Engineer: The target is PAP_fibrillin from Cyanophyceae: MSEALAQQKSALLHLLEATDRGRKVSPDQKAQILSQIAVLEALNPTPKPTSAPEGLEGNWLTLFTTSTALLRLAQLPFLTTGEIYQCIRAKAGRVFNVAEIQGSGWLGAWVPRGILAVSARFYPESERRVRVIFERLVFGSQALMSYEIESFLDLLEQAPERIPAIQIDIRRREPTGWLDITYLDEDLRLGRGSEGSVFVLKRVG

The starting minibinder is: MRDEKFEERKRFFRKAFKEFDEDQRLLFIAFYLVVRDNPIFRELFEDIIIDYFRNLTPEQVMDLKKRFKGNGDFEEFLEELED

Co-folded model of the target and the binder:
Amino acid sequence: MSEALAQQKSALLHLLEATDRGRKVSPDQKAQILSQIAVLEALNPTPKPTSAPEGLEGNWLTLFTTSTALLRLAQLPFLTTGEIYQCIRAKAGRVFNVAEIQGSGWLGAWVPRGILAVSARFYPESERRVRVIFERLVFGSQALMSYEIESFLDLLEQAPERIPAIQIDIRRREPTGWLDITYLDEDLRLGRGSEGSVFVLKRVG
Amino acid sequence: MRDEKFEERKRFFRKAFKEFDEDQRLLFIAFYLVVRDNPIFRELFEDIIIDYFRNLTPEQVMDLKKRFKGNGDFEEFLEELED
Repeated sequence: MSEALAQQKSALLHLLEATDRGRKVSPDQKAQILSQIAVLEALNPTPKPTSAPEGLEGNWLTLFTTSTALLRLAQLPFLTTGEIYQCIRAKAGRVFNVAEIQGSGWLGAWVPRGILAVSARFYPESERRVRVIFERLVFGSQALMSYEIESFLDLLEQAPERIPAIQIDIRRREPTGWLDITYLDEDLRLGRGSEGSVFVLKRVG
Repeated sequence: MRDEKFEERKRFFRKAFKEFDEDQRLLFIAFYLVVRDNPIFRELFEDIIIDYFRNLTPEQVMDLKKRFKGNGDFEEFLEELED
């Protein structure tokens, strides 16, 4: 059983290696990935992830998403993303999304390496669903921040005003989205968003 | 020929900017504020940003001021527009 689960996890991770987090995916590849995600979801060892939120705590690396909102923020014609992190502070009901930004194409050599971060709050709506409320966008140069991911996440949580970056209030009057946590184990998390988006994340800290 | 290719790229970005949703537009403004000391980026994007701000209603300008509150770079840019 656990060996079979490990094989299914490895199969998903291999499918994801060439996809650039979902940006380079053919329709056939996408269908294979979504099918493998469903296989893992059927084997989910944590059916009530919001009832014991300690399992959500930590730093997560995005391996794959179909979210156009996240990919679209990184899709300005002269920008591309590097690593995309999500930091969950479960006791505080806080989540921080951090994308490392780099230049691409014709202007690529002149674009400084950047950071795009989004701060949000979340709360459980059910045993597997959380509601997410986006509050603030942080954008700036890695050099000016003296960026390192772990210290940057601490600043986002504890003292965001100290970050030398452009900060934008992105709160909306409209209802926020939700995310179902459809698979959770010690190092892998799968999710499905209210607009049909799919997420695969790996714990890195 | 450089001038012609450069102008084509300005037209491309102007067209792309018109198709941005609100979040993309906010990010583009933030990006411009970060890079505008580089004259290449200023030449490419400043006219697009200026045209955008000049076509905003006072209510829309106030919304942007609220969203960007506390950013000295944004306040400096707004002062330059009024000159």

Analyst: All structures and binding effects here are predicted, not measured, and may be mistaken.

Engineer: Binder Phe20 touches target Leu76, and binder Asp23 salt-bridges target Arg172. How does F20Y+D23I change binding?

Analyst: Predicted binding stays about level, so the starting design remains the template. The tyrosine hydrogen-bonds to the backbone of target Gln75, and the isoleucine meets target Ile170. Binder Glu22 takes over the salt bridge, perhaps compensating.

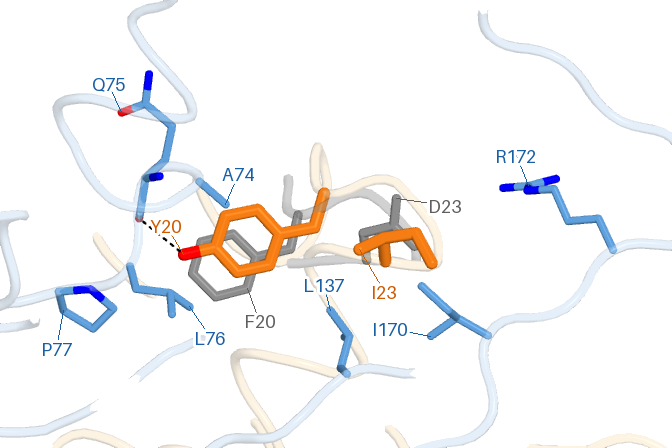
F20Y+D23I near target Gln75, Ile170 and Arg172, with old side chains gray, new ones orange and target residues blue. Here and below, any dashes link polar atoms that lie close in one sampled model; the text goes by what most predictions agree on, which may be fewer bonds.

Engineer: Binder Leu27 contacts target Leu73, Leu116 and Phe139; binder Ile40 contacts target Trp110. Is binding gained or reduced with L27V+I40V?

Analyst: Gained, in the prediction, and this mutant becomes the template. Binder Val27 trades target Leu116 for Leu76, while binder Val40 keeps its partner. Smaller hydrophobic side chains may seat the helices better, though neither change is isolated.

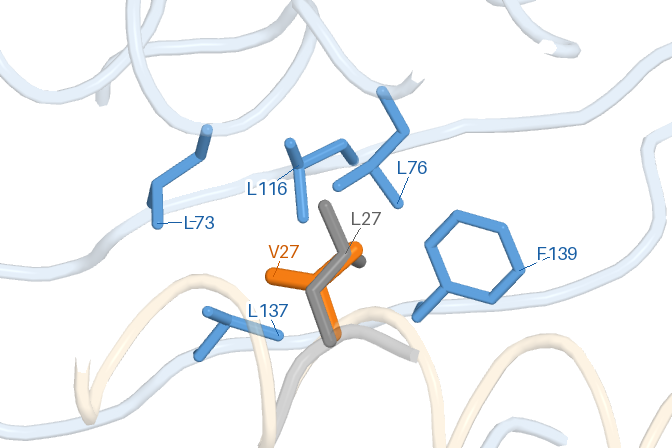
L27V among target Leu73, Leu76, Leu116 and Phe139.

Engineer: Binder Phe12 rests on target Pro77; binder Gln24 touches target Leu76 and hydrogen-bonds to target Arg72's backbone. Would F12L+Q24W make binding worse or better?

Analyst: Far worse, as modelled. The leucine has no stable partner, and the tryptophan spreads over target residues 73 to 76 without the hydrogen bond. Binder Asp21 also loses its salt bridge to target Arg72, so polar anchoring may suffer.

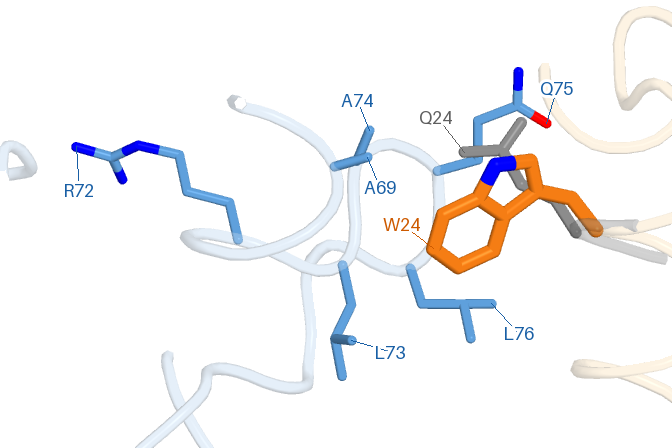
Q24W beside target Arg72 through Leu76.

Engineer: Binder Arg9 lies against target Trp106, and binder Arg67 hydrogen-bonds to target Asp169's backbone. Is R9L+R67K affinity-enhancing, affinity-reducing or neutral?

Analyst: Strongly affinity-reducing, by prediction. The leucine still meets target Trp106. The lysine keeps the bond between backbones but loses the one from arginine's side chain, a plausible part of the cost.

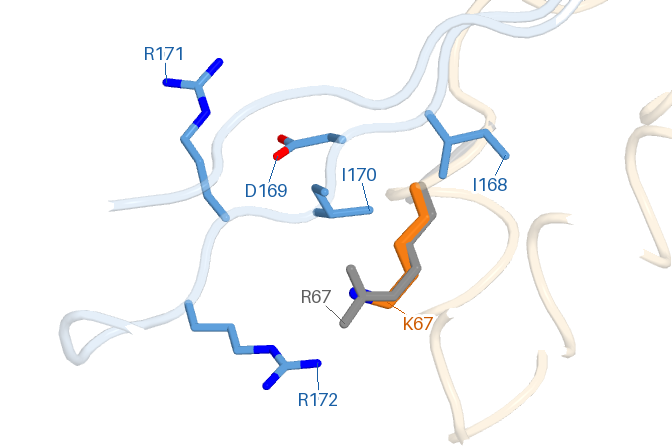
R67K near target Asp169 and Arg172.

Engineer: Binder Glu22 grazes target Arg172, and binder Asp73 touches target Ile166. Does E22K+D73M favour or disfavour binding?

Analyst: It is predicted to disfavour binding. The methionine keeps the same partner, while the lysine holds none. Reversing a charge near the target arginine may hurt, but the contacts leave the cause unclear.

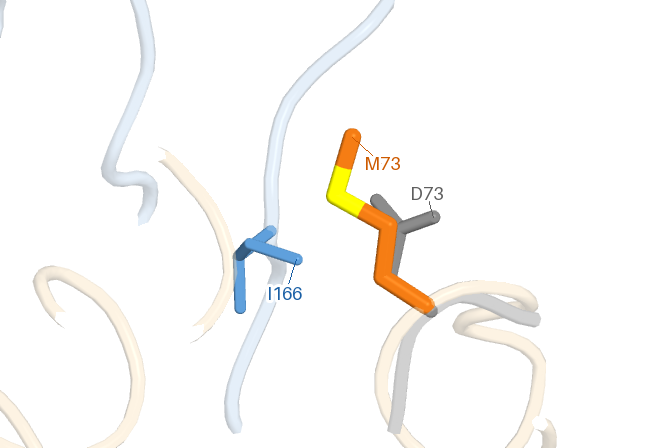
D73M beside target Ile166.

Engineer: Binder Phe31 nestles among target Phe78, Leu79, Val111 and Phe139; binder Phe68 covers target Ile166 and Ile168. Is F31K+F68P likely to make the binder stickier?

Analyst: No, it is predicted to be far less sticky, with no reliable placement on the target. Charge in a hydrophobic cluster and proline in the binder's fourth helix could each be disruptive.

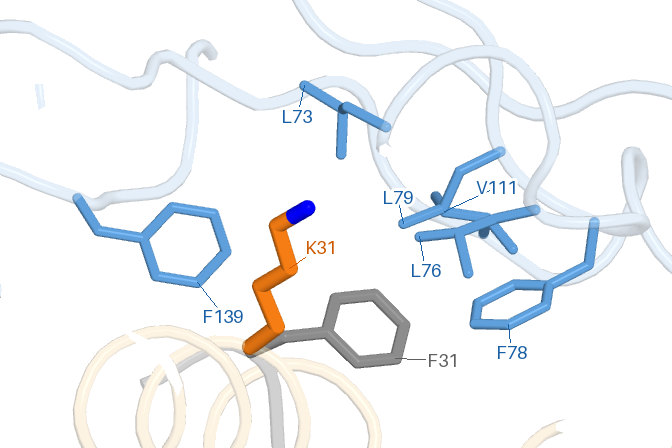
F31K with target Phe78, Leu79, Val111 and Phe139.

Engineer: Binder Phe12 touches target Pro77, and binder Phe31 fills that same cluster. What does F12Y+F31S do to binding?

Analyst: It erodes predicted binding. The tyrosine only skims the proline, and the serine retains target Phe78 and Phe139 but misses Leu79 and Val111. Serine is probably too small and polar here.

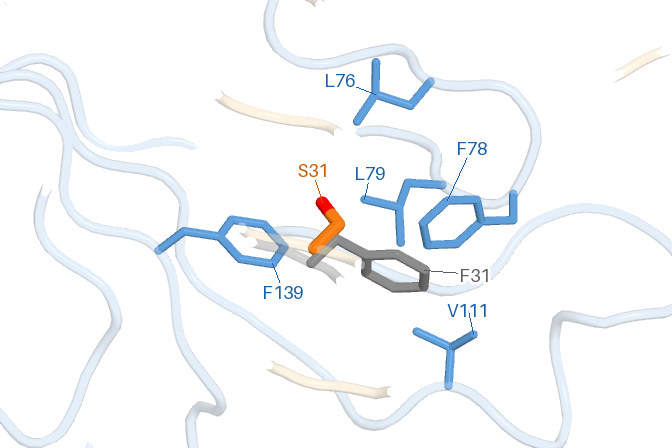
F31S amid target Phe78, Leu79, Val111 and Phe139.

Engineer: Binder Arg9 meets target Trp106, and binder Phe28 meets target Leu76 and Phe78. Is binding gained or reduced with R9Q+F28W?

Analyst: Reduced, as computed. The tryptophan keeps both partners and the glutamine adds target Pro77 and Leu107, but binder Phe13 loses its contacts. The replacements may displace that useful ring.

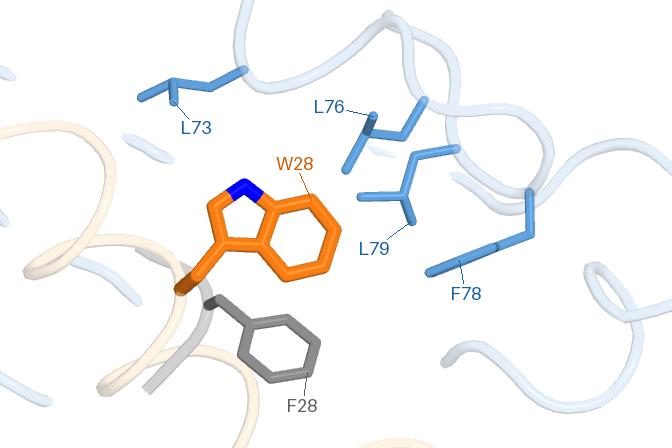
F28W beside target Leu76 and Phe78.

Engineer: Binder Phe13 contacts target Pro77, Phe78 and Leu107, while binder Ala16 brushes the proline. Would F13S+A16I bind worse or better?

Analyst: Worse, by prediction. The serine scarcely reaches target Pro77, and the isoleucine finds target Gln75, apparently a poor exchange for aromatic packing.

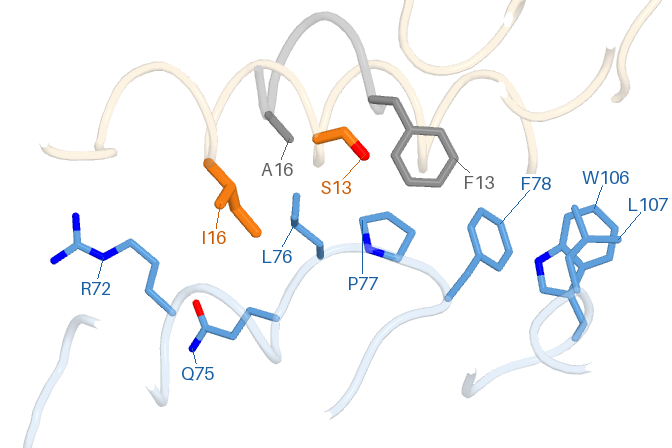
F13S+A16I near target Gln75, Pro77, Phe78 and Leu107.

Engineer: Binder Phe20 touches target Leu76 and Pro77; binder Asp23 touches target Leu73 and pairs with target Arg172. How would you classify F20W+D23E?

Analyst: Affinity-reducing, as modelled. The glutamate bridges both target Arg72 and Arg172, but the two positions give up target Pro77 and Leu73. The extra charge pairing may not repay looser packing.

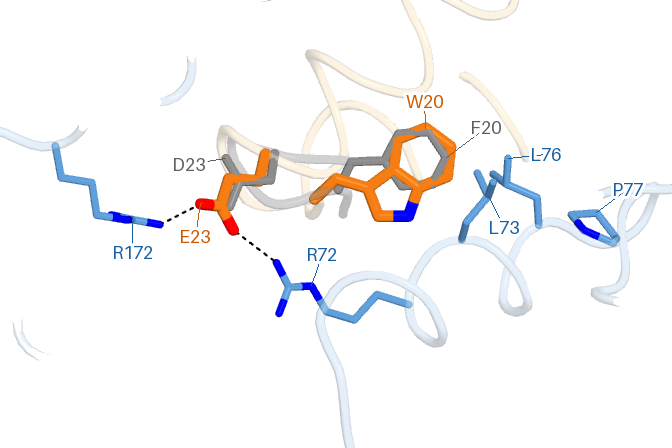
F20W+D23E with target Arg72, Leu76, Pro77 and Arg172.

Engineer: Binder Arg9 contacts target Trp106; binder Asn71 touches target Ile166 and hydrogen-bonds to target Gln167's backbone. Is R9L+N71D likely to be stickier?

Analyst: No, predicted binding falls sharply, and no dependable bound arrangement emerges. Aspartate cannot donate asparagine's side-chain hydrogen bond, which may matter, although R9L could also contribute.

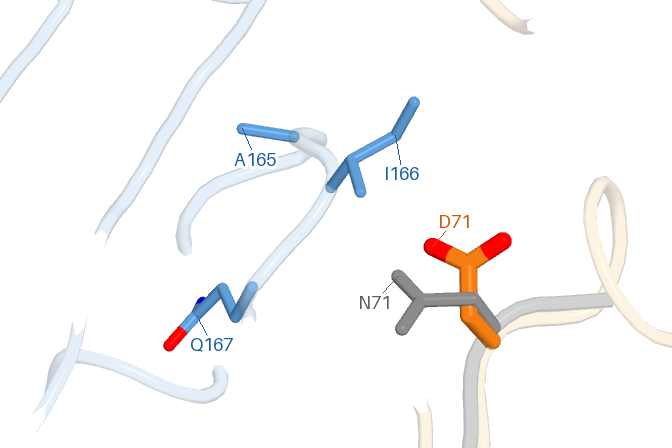
N71D beside target Ile166 and Gln167.

Engineer: Binder Val27 contacts target Leu73, Leu76 and Phe139, and binder Arg67 holds target Asp169's backbone. How does V27I+R67H affect binding?

Analyst: It greatly erodes computed binding. The isoleucine trades target Leu76 for Leu137; the histidine keeps the backbone bonds and adds a bond to target Arg173. However, binder Asp23 loses its salt bridge and binder Asn71 its hydrogen bond, suggesting a wider disturbance.

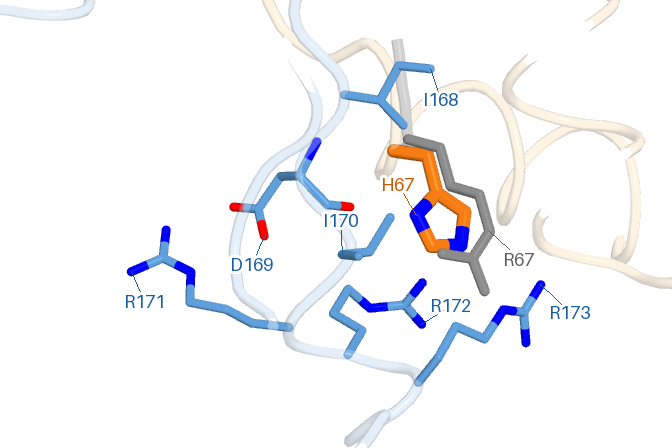
R67H near target Asp169, Arg172 and Arg173.

Engineer: Binder Arg9 adjoins target Trp106, and binder Asn71 engages target Ile166 and Gln167. Is binding gained or reduced with R9K+N71S?

Analyst: Reduced, in the prediction. The lysine keeps its partner, but the serine only grazes target Ile166 and loses the hydrogen bond, probably because it is too short.

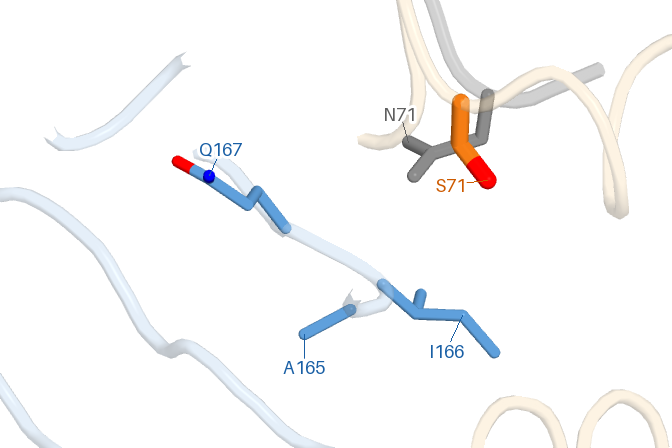
N71S beside target Ile166 and Gln167.

Engineer: Binder Phe28 rests against target Leu76 and Phe78, and binder Arg67 bonds to target Asp169. Does F28W+R67K favour or disfavour binding?

Analyst: It strongly disfavours modelled binding. The tryptophan exchanges target Phe78 for Pro77 and Leu79, and the lysine again lacks the side-chain hydrogen bond. Either could contribute.

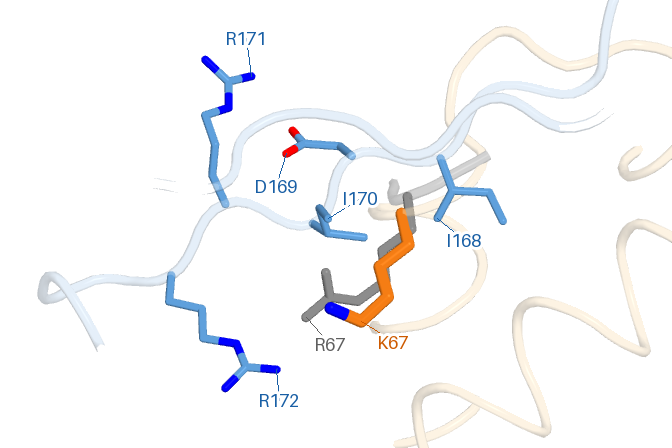
R67K alongside target Ile168 through Arg172.

Engineer: Binder Arg9 touches target Trp106, and binder Phe41 touches target Leu107, Trp110 and Val111. Is R9K+F41L affinity-enhancing, affinity-reducing or neutral?

Analyst: Affinity-enhancing, by prediction, making it the new template. The lysine stays on target Trp106, and the leucine keeps target Trp110 and Val111. Leucine may fit the third helix's interface more comfortably, but the contacts don't explain the gain, and neither change earns sole credit.

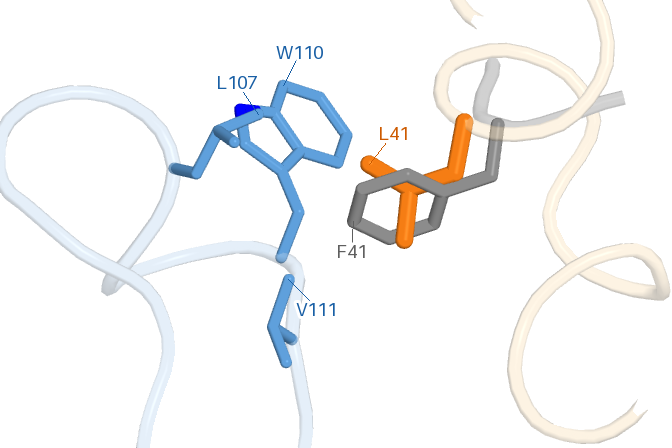
F41L with target Leu107, Trp110 and Val111.

Engineer: Binder Lys5 has no lasting target contact, and binder Val34 meets target Phe139. Is K5E+V34S likely to be stickier?

Analyst: No, it is expected to be less sticky. The glutamate brushes target Trp106, and the serine still reaches target Phe139, though a hydroxyl probably suits that ring less than valine's methyl groups.

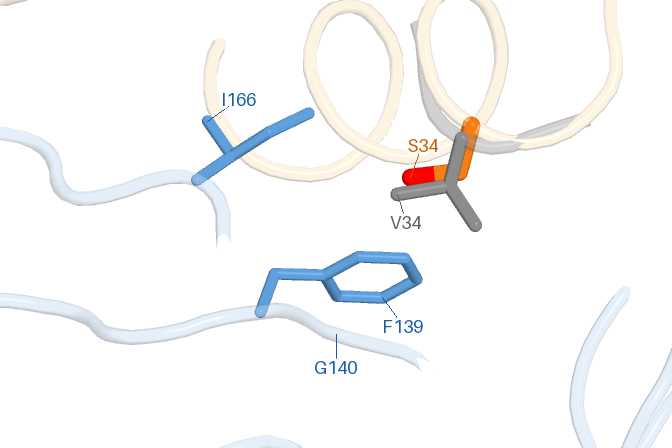
V34S near target Phe139 and Ile166.

Engineer: Binder Gln24 touches target Leu76 and bonds to target Arg72's backbone; binder Leu44 contacts target Trp106. How does Q24E+L44I change binding?

Analyst: It leaves predicted binding about the same, so the template stays. The glutamate salt-bridges target Arg72 and touches target Leu73 and Leu76, while the isoleucine keeps its partner. One polar link seems to substitute for another.

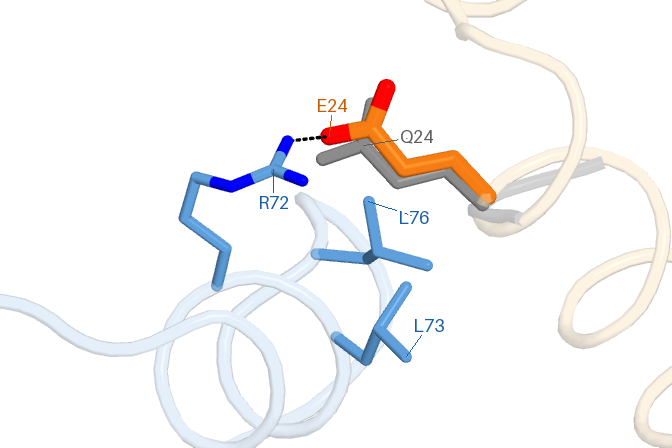
Q24E beside target Arg72, Leu73 and Leu76.

Engineer: Which design is best overall?

Analyst: The one carrying R9K+L27V+I40V+F41L, predicted to bind far better than the start, with a confidently modelled interface: MRDEKFEEKKRFFRKAFKEFDEDQRLVFIAFYLVVRDNPVLRELFEDIIIDYFRNLTPEQVMDLKKRFKGNGDFEEFLEELED

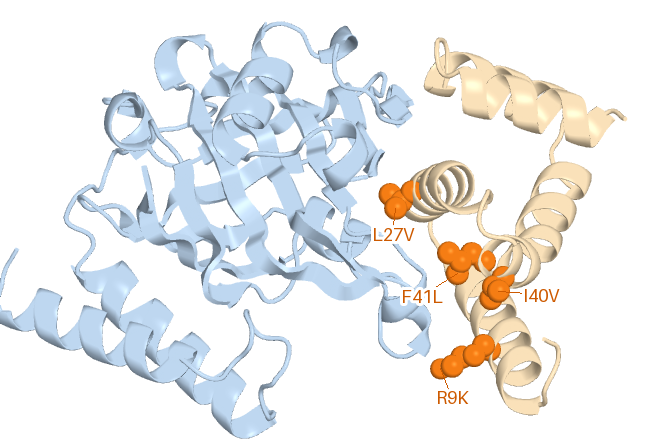
The final complex, with the target pale blue, the binder pale orange and the R9K+L27V+I40V+F41L side chains as orange spheres.

Engineer: What does this target want from a binder?

Analyst: The predictions favour a broad hydrophobic face. Binder phenylalanines 12, 13, 20, 28 and 31 cover target Leu76 through Leu79, binder Phe31 and Val34 meet target Phe139, and binder Phe68 covers target Ile166 and Ile168. Modest aliphatic side chains suit binder positions 27, 40 and 41, with lysine accepted at 9.

They also favour polar anchors: binder Asp21 and glutamine or glutamate at 24 facing target Arg72, binder Asp23 or Glu22 facing target Arg172, and binder Arg67 and Asn71 donating hydrogen bonds to the backbones of target Asp169 and Gln167.

They argue against serine at binder positions 13, 31 or 34, lysine at 31, tryptophan at 20, 24 or 28, proline at 68, and replacing binder Arg67 or Asn71. Because the changes come in pairs, each single-position preference remains an inference.